# Fitting a minibinder to a PIN domain protein

The binder covers a surface of helices and loops where a hydrophobic patch lies among several arginines and a few aspartates. This surface belongs to a PIN domain-containing protein from Bacteria candidate phyla.

Target sequence: MLKVVLDTNQLVSSLLSTRGLQRQLIDAWRQRAFLLLLVPGQIDELAEILSRPKIKKRYRIDPRDREAFLQLFRLDTVLLPHMTAPGVCRDPDDDYLLGCAAAGRADYLVTGDEDLLSIGRYRDVTILSARDFLAIIAR

The starting design, a helical minibinder of 81 residues: SKEFDRLEKMIENAKTPEELKKRIEELERVLKKSGNYHPGSLRIVKELKKEAKNIKDFEKFKKEVLDSMPIIDILDWLQSQ

This is the structural model for those sequences.
């Protein structure tokens, strides 16, 4: 089974989107098309985003719904251990994400970040867009 | 799910407040049919039903219903896990 890290923007977008590539990502994960790996801190970031007033109001998420989502990600994903940043990326957050993905033996890192996409590959991790990733698993 | 995808398309294609109201009622029936639905999904649908009784801006409300569908669907899916 393919092991995949989504950057936090991809993760949030896939959870909340009605259509398009982001909806296809969450549907593929629900169907067990790939194993979702989480980098330390992503659950906390998701919790913070889901607590924002505009997000709660637009999607009608109450505190119990928020906790249900966080428990889902704790139970149905693999939480990666904390790793030292490898010094590959200019942005420390991108560097940490990529380092954890590599140490966790992810097959793919899915991102919209142009700096990460320009790297293309780090160790055995292929860095690609949601569009390109979905094309790989569509067959 | 296939039932949620079908209802989402039906809601998207609703052209009158009455059609939209009926499709929200169908969404509630589909949730209850399993007998094992997530309380958050039902709460959201009941809120939408209450609001559907007094729609001021049809296109705006239809968008709010559609924006709620992914959350309703994934919460219901969580209950089945």
């Amino acid at each position: 089974m393919l092991k995949v890290v989504l950057d936090t923007n991809q993760l949030v977008s896939s959870l909340l989107s009605t259509r398009g590539l982001q909806r296809q990502l969450i549907d593929a994960w629900r169907q067990r098309a790939f194993l979702l790996l989480l980098v330390p801190g992503q659950i906390d970031e998701l919790a913070e985003i889901l607590s924002r007033p505009k997000i709660k109001k637009r999607y009608r998420i109450d505190p119990r719904d928020r906790e249900a989502f966080l428990q889902l990600f704790r139970l149905d994903t693999v939480l990666l251990p904390h790793m030292t940043a490898p010094g590959v990326c200019r942005d420390p957050d991108d560097d940490y994400l990529l380092g954890c993905a590599a140490a966790g033996r992810a097959d793919y890192l899915v991102t919209g970040d142009e700096d990460l996409l320009s790297i293309g590959r780090y160790r055995d991790v292929t860095i690609l867009s949601a569009r390109d990733f979905l094309a790989i698993i569509a067959r | 799910s296939k039932e949620f995808d079908r209802l989402e398309k039906m809601i998207e294609n609703a052209k009158t407040p009455e059609e939209l109201k009926k499709r929200i009622e169908e969404l509630e029936r589909v949730l209850k049919k399993s007998g094992n639905y997530h309380p958050g999904s039902l709460r959201i649908v009941k809120e939408l039903k209450k609001e559907a009784k007094n729609i001021k801006d049809f296109e705006k409300f239809k968008k709010e219903v559609l924006d709620s569908m992914p959350i309703i669907d994934i919460l219901d899916w969580l209950q089945s896990q």

All structures and binding effects described here are computed, and none has been measured. Each variant carries mutations in the binder and is compared with the parent sequence, the best design up to that point.

## Around the target's R19 loop

What does E8D, which shortens an acidic side chain in helix 1, do?

Prediction: Computed binding goes up. E8 only grazes target T18, whereas D8 forms a salt bridge with target R19, so the shorter side chain seems to place its charge better. This variant becomes the parent sequence.

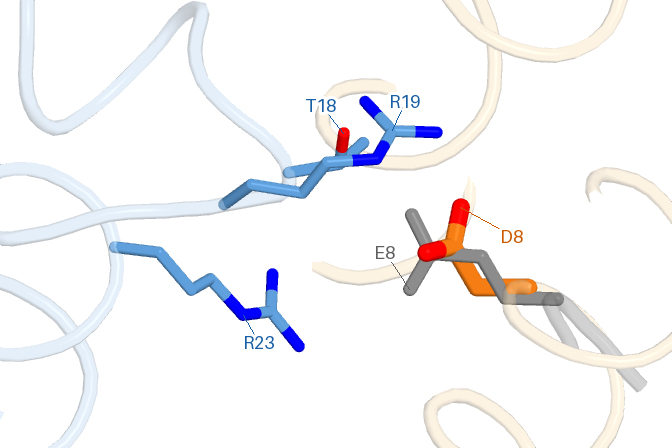
E8D beside target T18, R19 and R23, with the old side chain in gray, the new one in orange and target residues in blue. Each close-up shows one of several predicted models, with close polar atoms joined by dashes; the text goes by what most predictions agree on, which may be fewer bonds.

How does adding an acid to helix 4 with L66E fare?

Prediction: The rank is about the same. Like leucine, glutamate merely brushes target T18 and R19. Elsewhere, binder D5 loses both its salt bridge to target R23 and its proximity to the like-charged target D27. L66 stays.

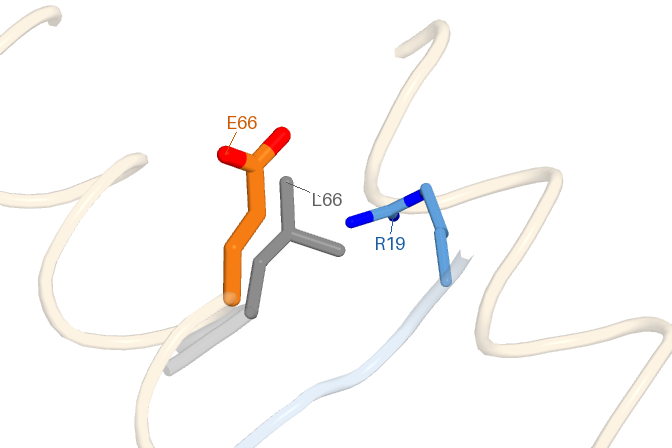
L66E shown with target R19.

## The hydrophobic patch and surrounding arginines

What happens when I74D replaces a hydrophobic residue in helix 4 with an acid?

Prediction: The variant ranks far lower. I74 rests against target R30 and F69, while with aspartate the binder cannot be placed reliably. The cost of burying a charge beside an aromatic ring is a plausible cause. I74 is retained.

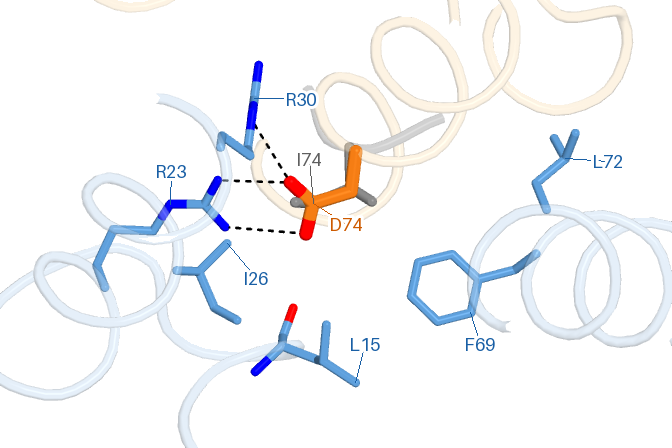
I74D shown with target L15, R23, I26, R30, F69 and L72.

What is the joint effect of D8T, E12Q and L48F?

Prediction: Together they are expected to hurt, and none is kept. Helix 1 gives up both salt bridges to target R19, while F48 in helix 3 lies against target R60, as leucine does. Binder D5 also loses its bridge to target R23, and binder I71 its packing on target Y59, although the end of helix 4 gains contacts with target R32 and F73. Lost charge pairing may explain the drop, but no mutation can be blamed alone.

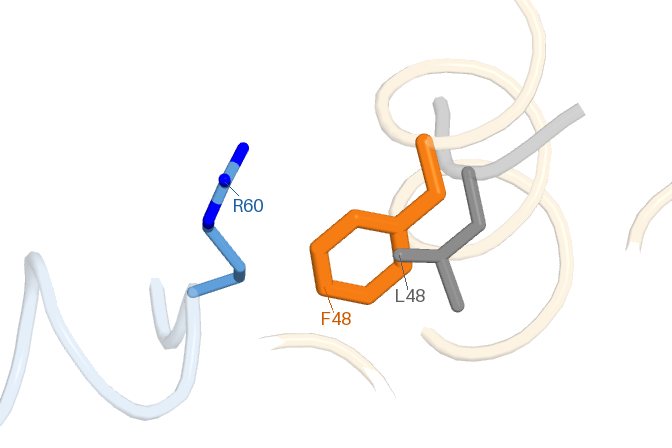
L48F shown with target R60.

Does a neutral polar side chain, introduced by L66Q, make a difference?

Prediction: Computed binding is essentially unchanged, so L66 remains. Glutamine also just skims target T18 and R19, suggesting that this position is peripheral.

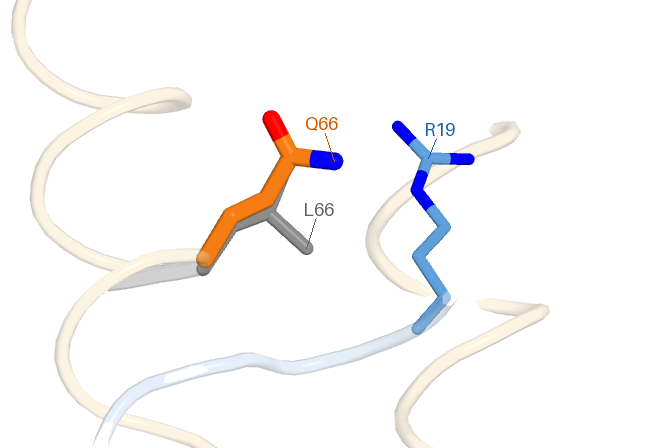
L66Q shown with target R19.

Where does D73E, which lengthens an acid in helix 4, rank?

Prediction: It ranks lower, and D73 stays. Both acids form salt bridges with target R23 and R30, so the contacts do not explain the loss.

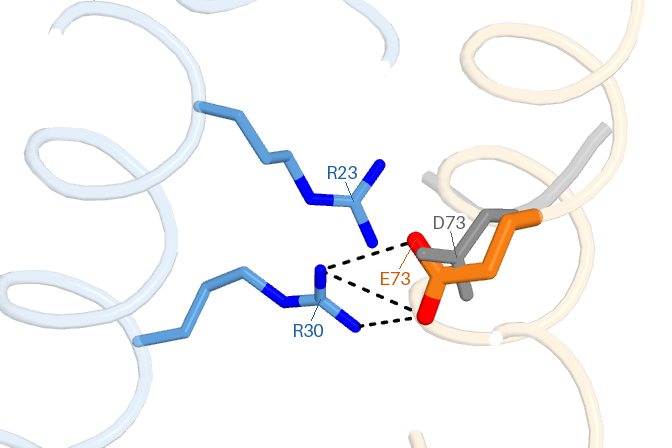
D73E shown with target R23 and R30.

What comes of moving a side-chain branch with L78I, near the end of helix 4?

Prediction: The mutation is expected to help. Isoleucine keeps leucine's contacts with target A68 and L72 and also reaches target F69, so its shape probably suits the patch better. I78 joins the parent sequence.

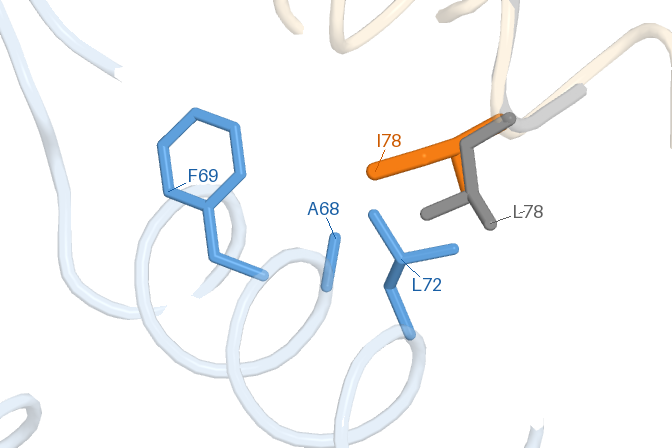
L78I shown with target A68, F69 and L72.

How do the hydrophobic swaps L31V, I72V and I74M fare together?

Prediction: This variant ranks higher, and all three mutations carry forward. Positions 31 (helix 2) and 72 (helix 4) have no stable target contact before or after. The flexible M74 keeps isoleucine's contacts with target R30 and F69 and extends to target L15 and I26. Binder H38 also settles against target R64, while binder L48 eases off target R60. Methionine may fill the patch more fully, but its contribution is not isolated.

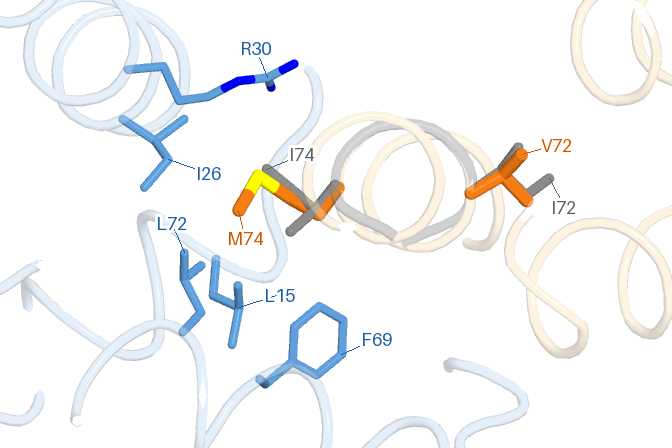
I74M and I72V shown with target L15, I26, R30, F69 and L72.

## The helix 1 edge

What does reversing a charge with K9E do?

Prediction: The rank hardly moves, and K9 stays. An acid near target R19 might look attractive, but neither lysine nor glutamate makes more than glancing contact with it.

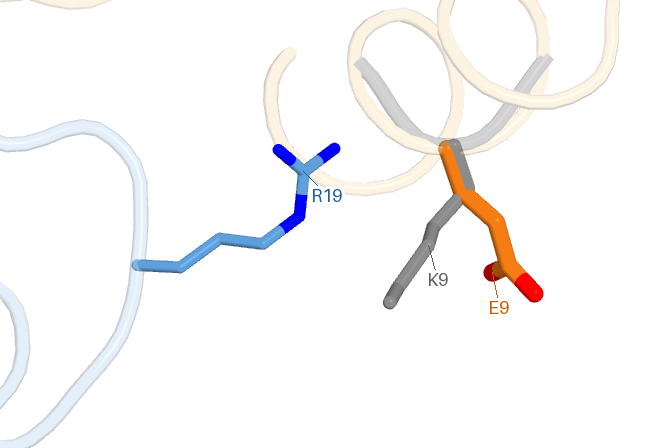
K9E shown with target R19.

And what about removing a charge with D5N?

Prediction: Computed binding holds about level, so D5 remains. Asparagine loses the salt bridge to target R23 but also removes a negative charge near target D27. The two effects may cancel.

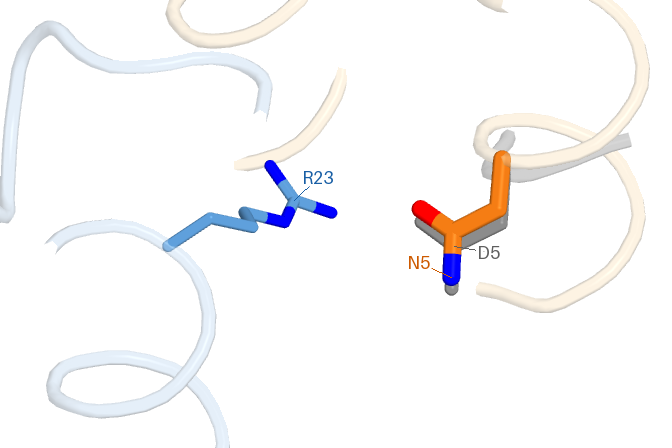
D5N shown with target R23.

## The faces of helices 3 and 4

How does a small polar side chain fare in M74S?

Prediction: Computed binding goes down, and M74 is kept. Serine hydrogen-bonds to target R30 and still meets target F69, but it no longer reaches target L15 or I26. The hydrogen bond apparently cannot replace the hydrophobic packing.

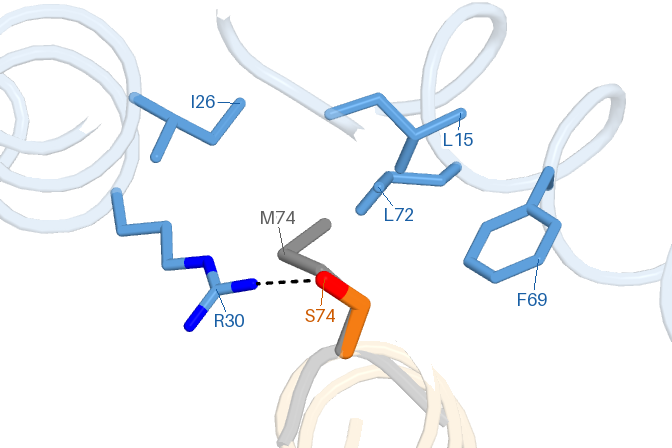
M74S shown with target L15, I26, R30, F69 and L72.

What follows when R43G removes a side chain from helix 3?

Prediction: This is expected to hurt greatly. R43 lies against target D62, forms salt bridges with target D62 and D65, and hydrogen-bonds to the backbone of target R60. With glycine, no dependable binding arrangement emerges, probably because those interactions are missing and perhaps because glycine loosens the helix. R43 stays.

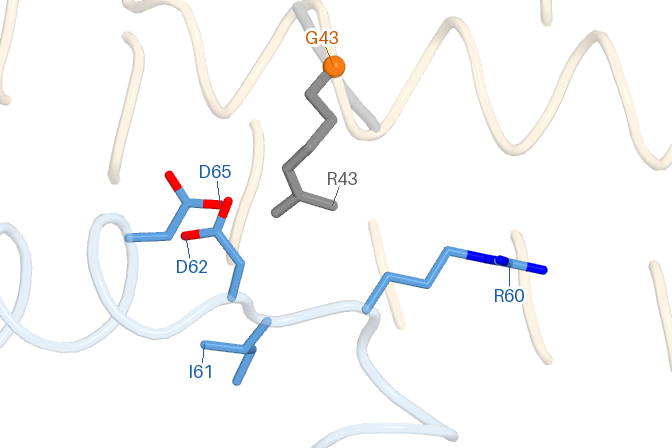
R43G shown with target R60, I61, D62 and D65.

What does I71G do in helix 4?

Prediction: Computed binding goes down sharply. I71 nestles against target Y59, I61 and F69, whereas glycine scarcely reaches F69 and likely leaves a cavity. Binder L48 regains its packing on target R60, and binder H38 loses its contact with target R64. I71 is retained.

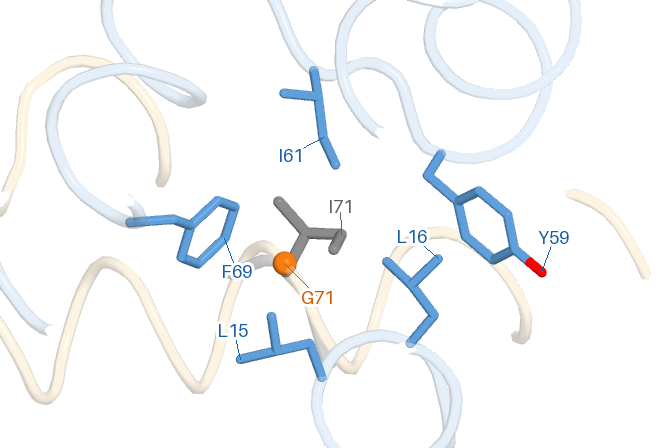
I71G shown with target L15, L16, Y59, I61 and F69.

How does E47L, which makes a helix 3 position hydrophobic, compare?

Prediction: It ranks much lower, so E47 stays. The salt bridge to target R60 gives way to a faint touch, and binder H38 again leaves target R64. This charge pair appears important even though binder E51 and E64 also pair with that arginine in the starting design.

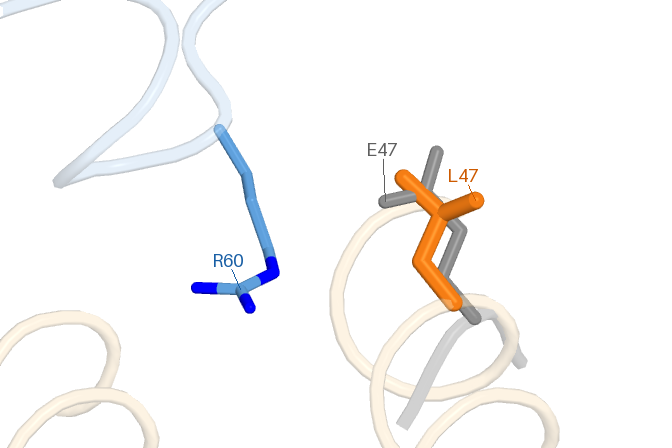
E47L shown with target R60.

What is the effect of adding a positive charge with L66K?

Prediction: It is expected to make little difference, and L66 stays. Lysine brushes only target T18, where leucine also grazes target R19. Among other shifts, binder E12 loses its bridge to target R19 and binder H38 leaves target R64, suggesting that neither contact is decisive alone.

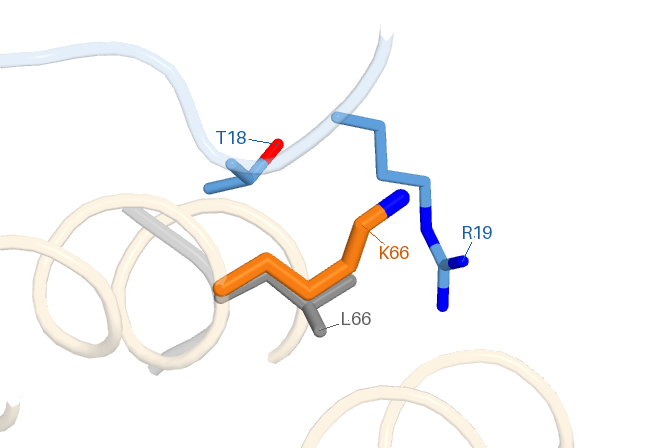
L66K shown with target T18 and R19.

Where does the combination of R43M, L48V and P70Q rank?

Prediction: It ranks far lower and is not kept. In the parent sequence, R43 pairs with target D62 and D65, L48 lightly touches target R60, and P70 sits against target L16, S17 and T18. The variant's placement is too uncertain to read new contacts. Losing the arginine is a likely contributor, given R43G, but the three effects cannot be separated.

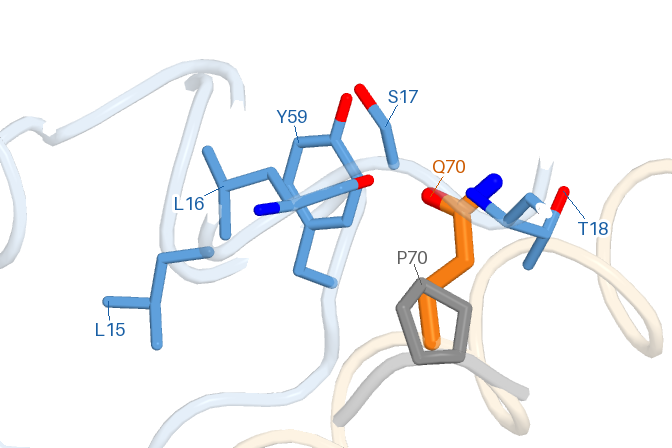
P70Q, with the variant laid onto the parent sequence's pose, shown with target L15, L16, S17, T18 and Y59.

## The whole interface

The best design carries E8D, L31V, I72V, I74M and L78I. It ranks far higher than the start, and its interface is predicted with confidence.

Final sequence: SKEFDRLDKMIENAKTPEELKKRIEELERVVKKSGNYHPGSLRIVKELKKEAKNIKDFEKFKKEVLDSMPIVDMLDWIQSQ

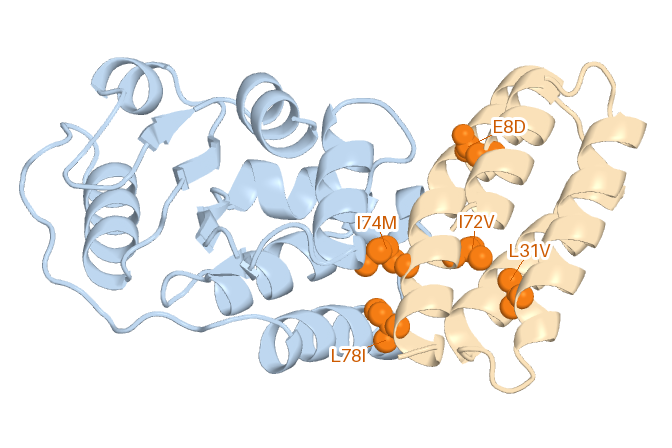
The final complex, with the target in pale blue, the binder in pale orange and side chains that differ from the start as orange spheres.

The predictions favor a hydrophobic face on helix 4 around target F69, with isoleucine at binder positions 71 and 78 and a sizeable nonpolar residue such as methionine at 74. Binder P70, L75 and W77 extend the modelled packing, though none is tested alone.

Around that core, they favor complementary charges: arginine at 43 for target D62 and D65, glutamate at 47 for target R60, aspartate at 73 for target R23 and R30, and aspartate at 8 for target R19. Binder positions 5, 9 and 66 tolerate the mutations tried. For computed binding, the changes to avoid are stripping the side chain from 71, placing a small polar or acidic residue at 74, removing the charge at 43 or 47, and lengthening the acid at 8 or 73.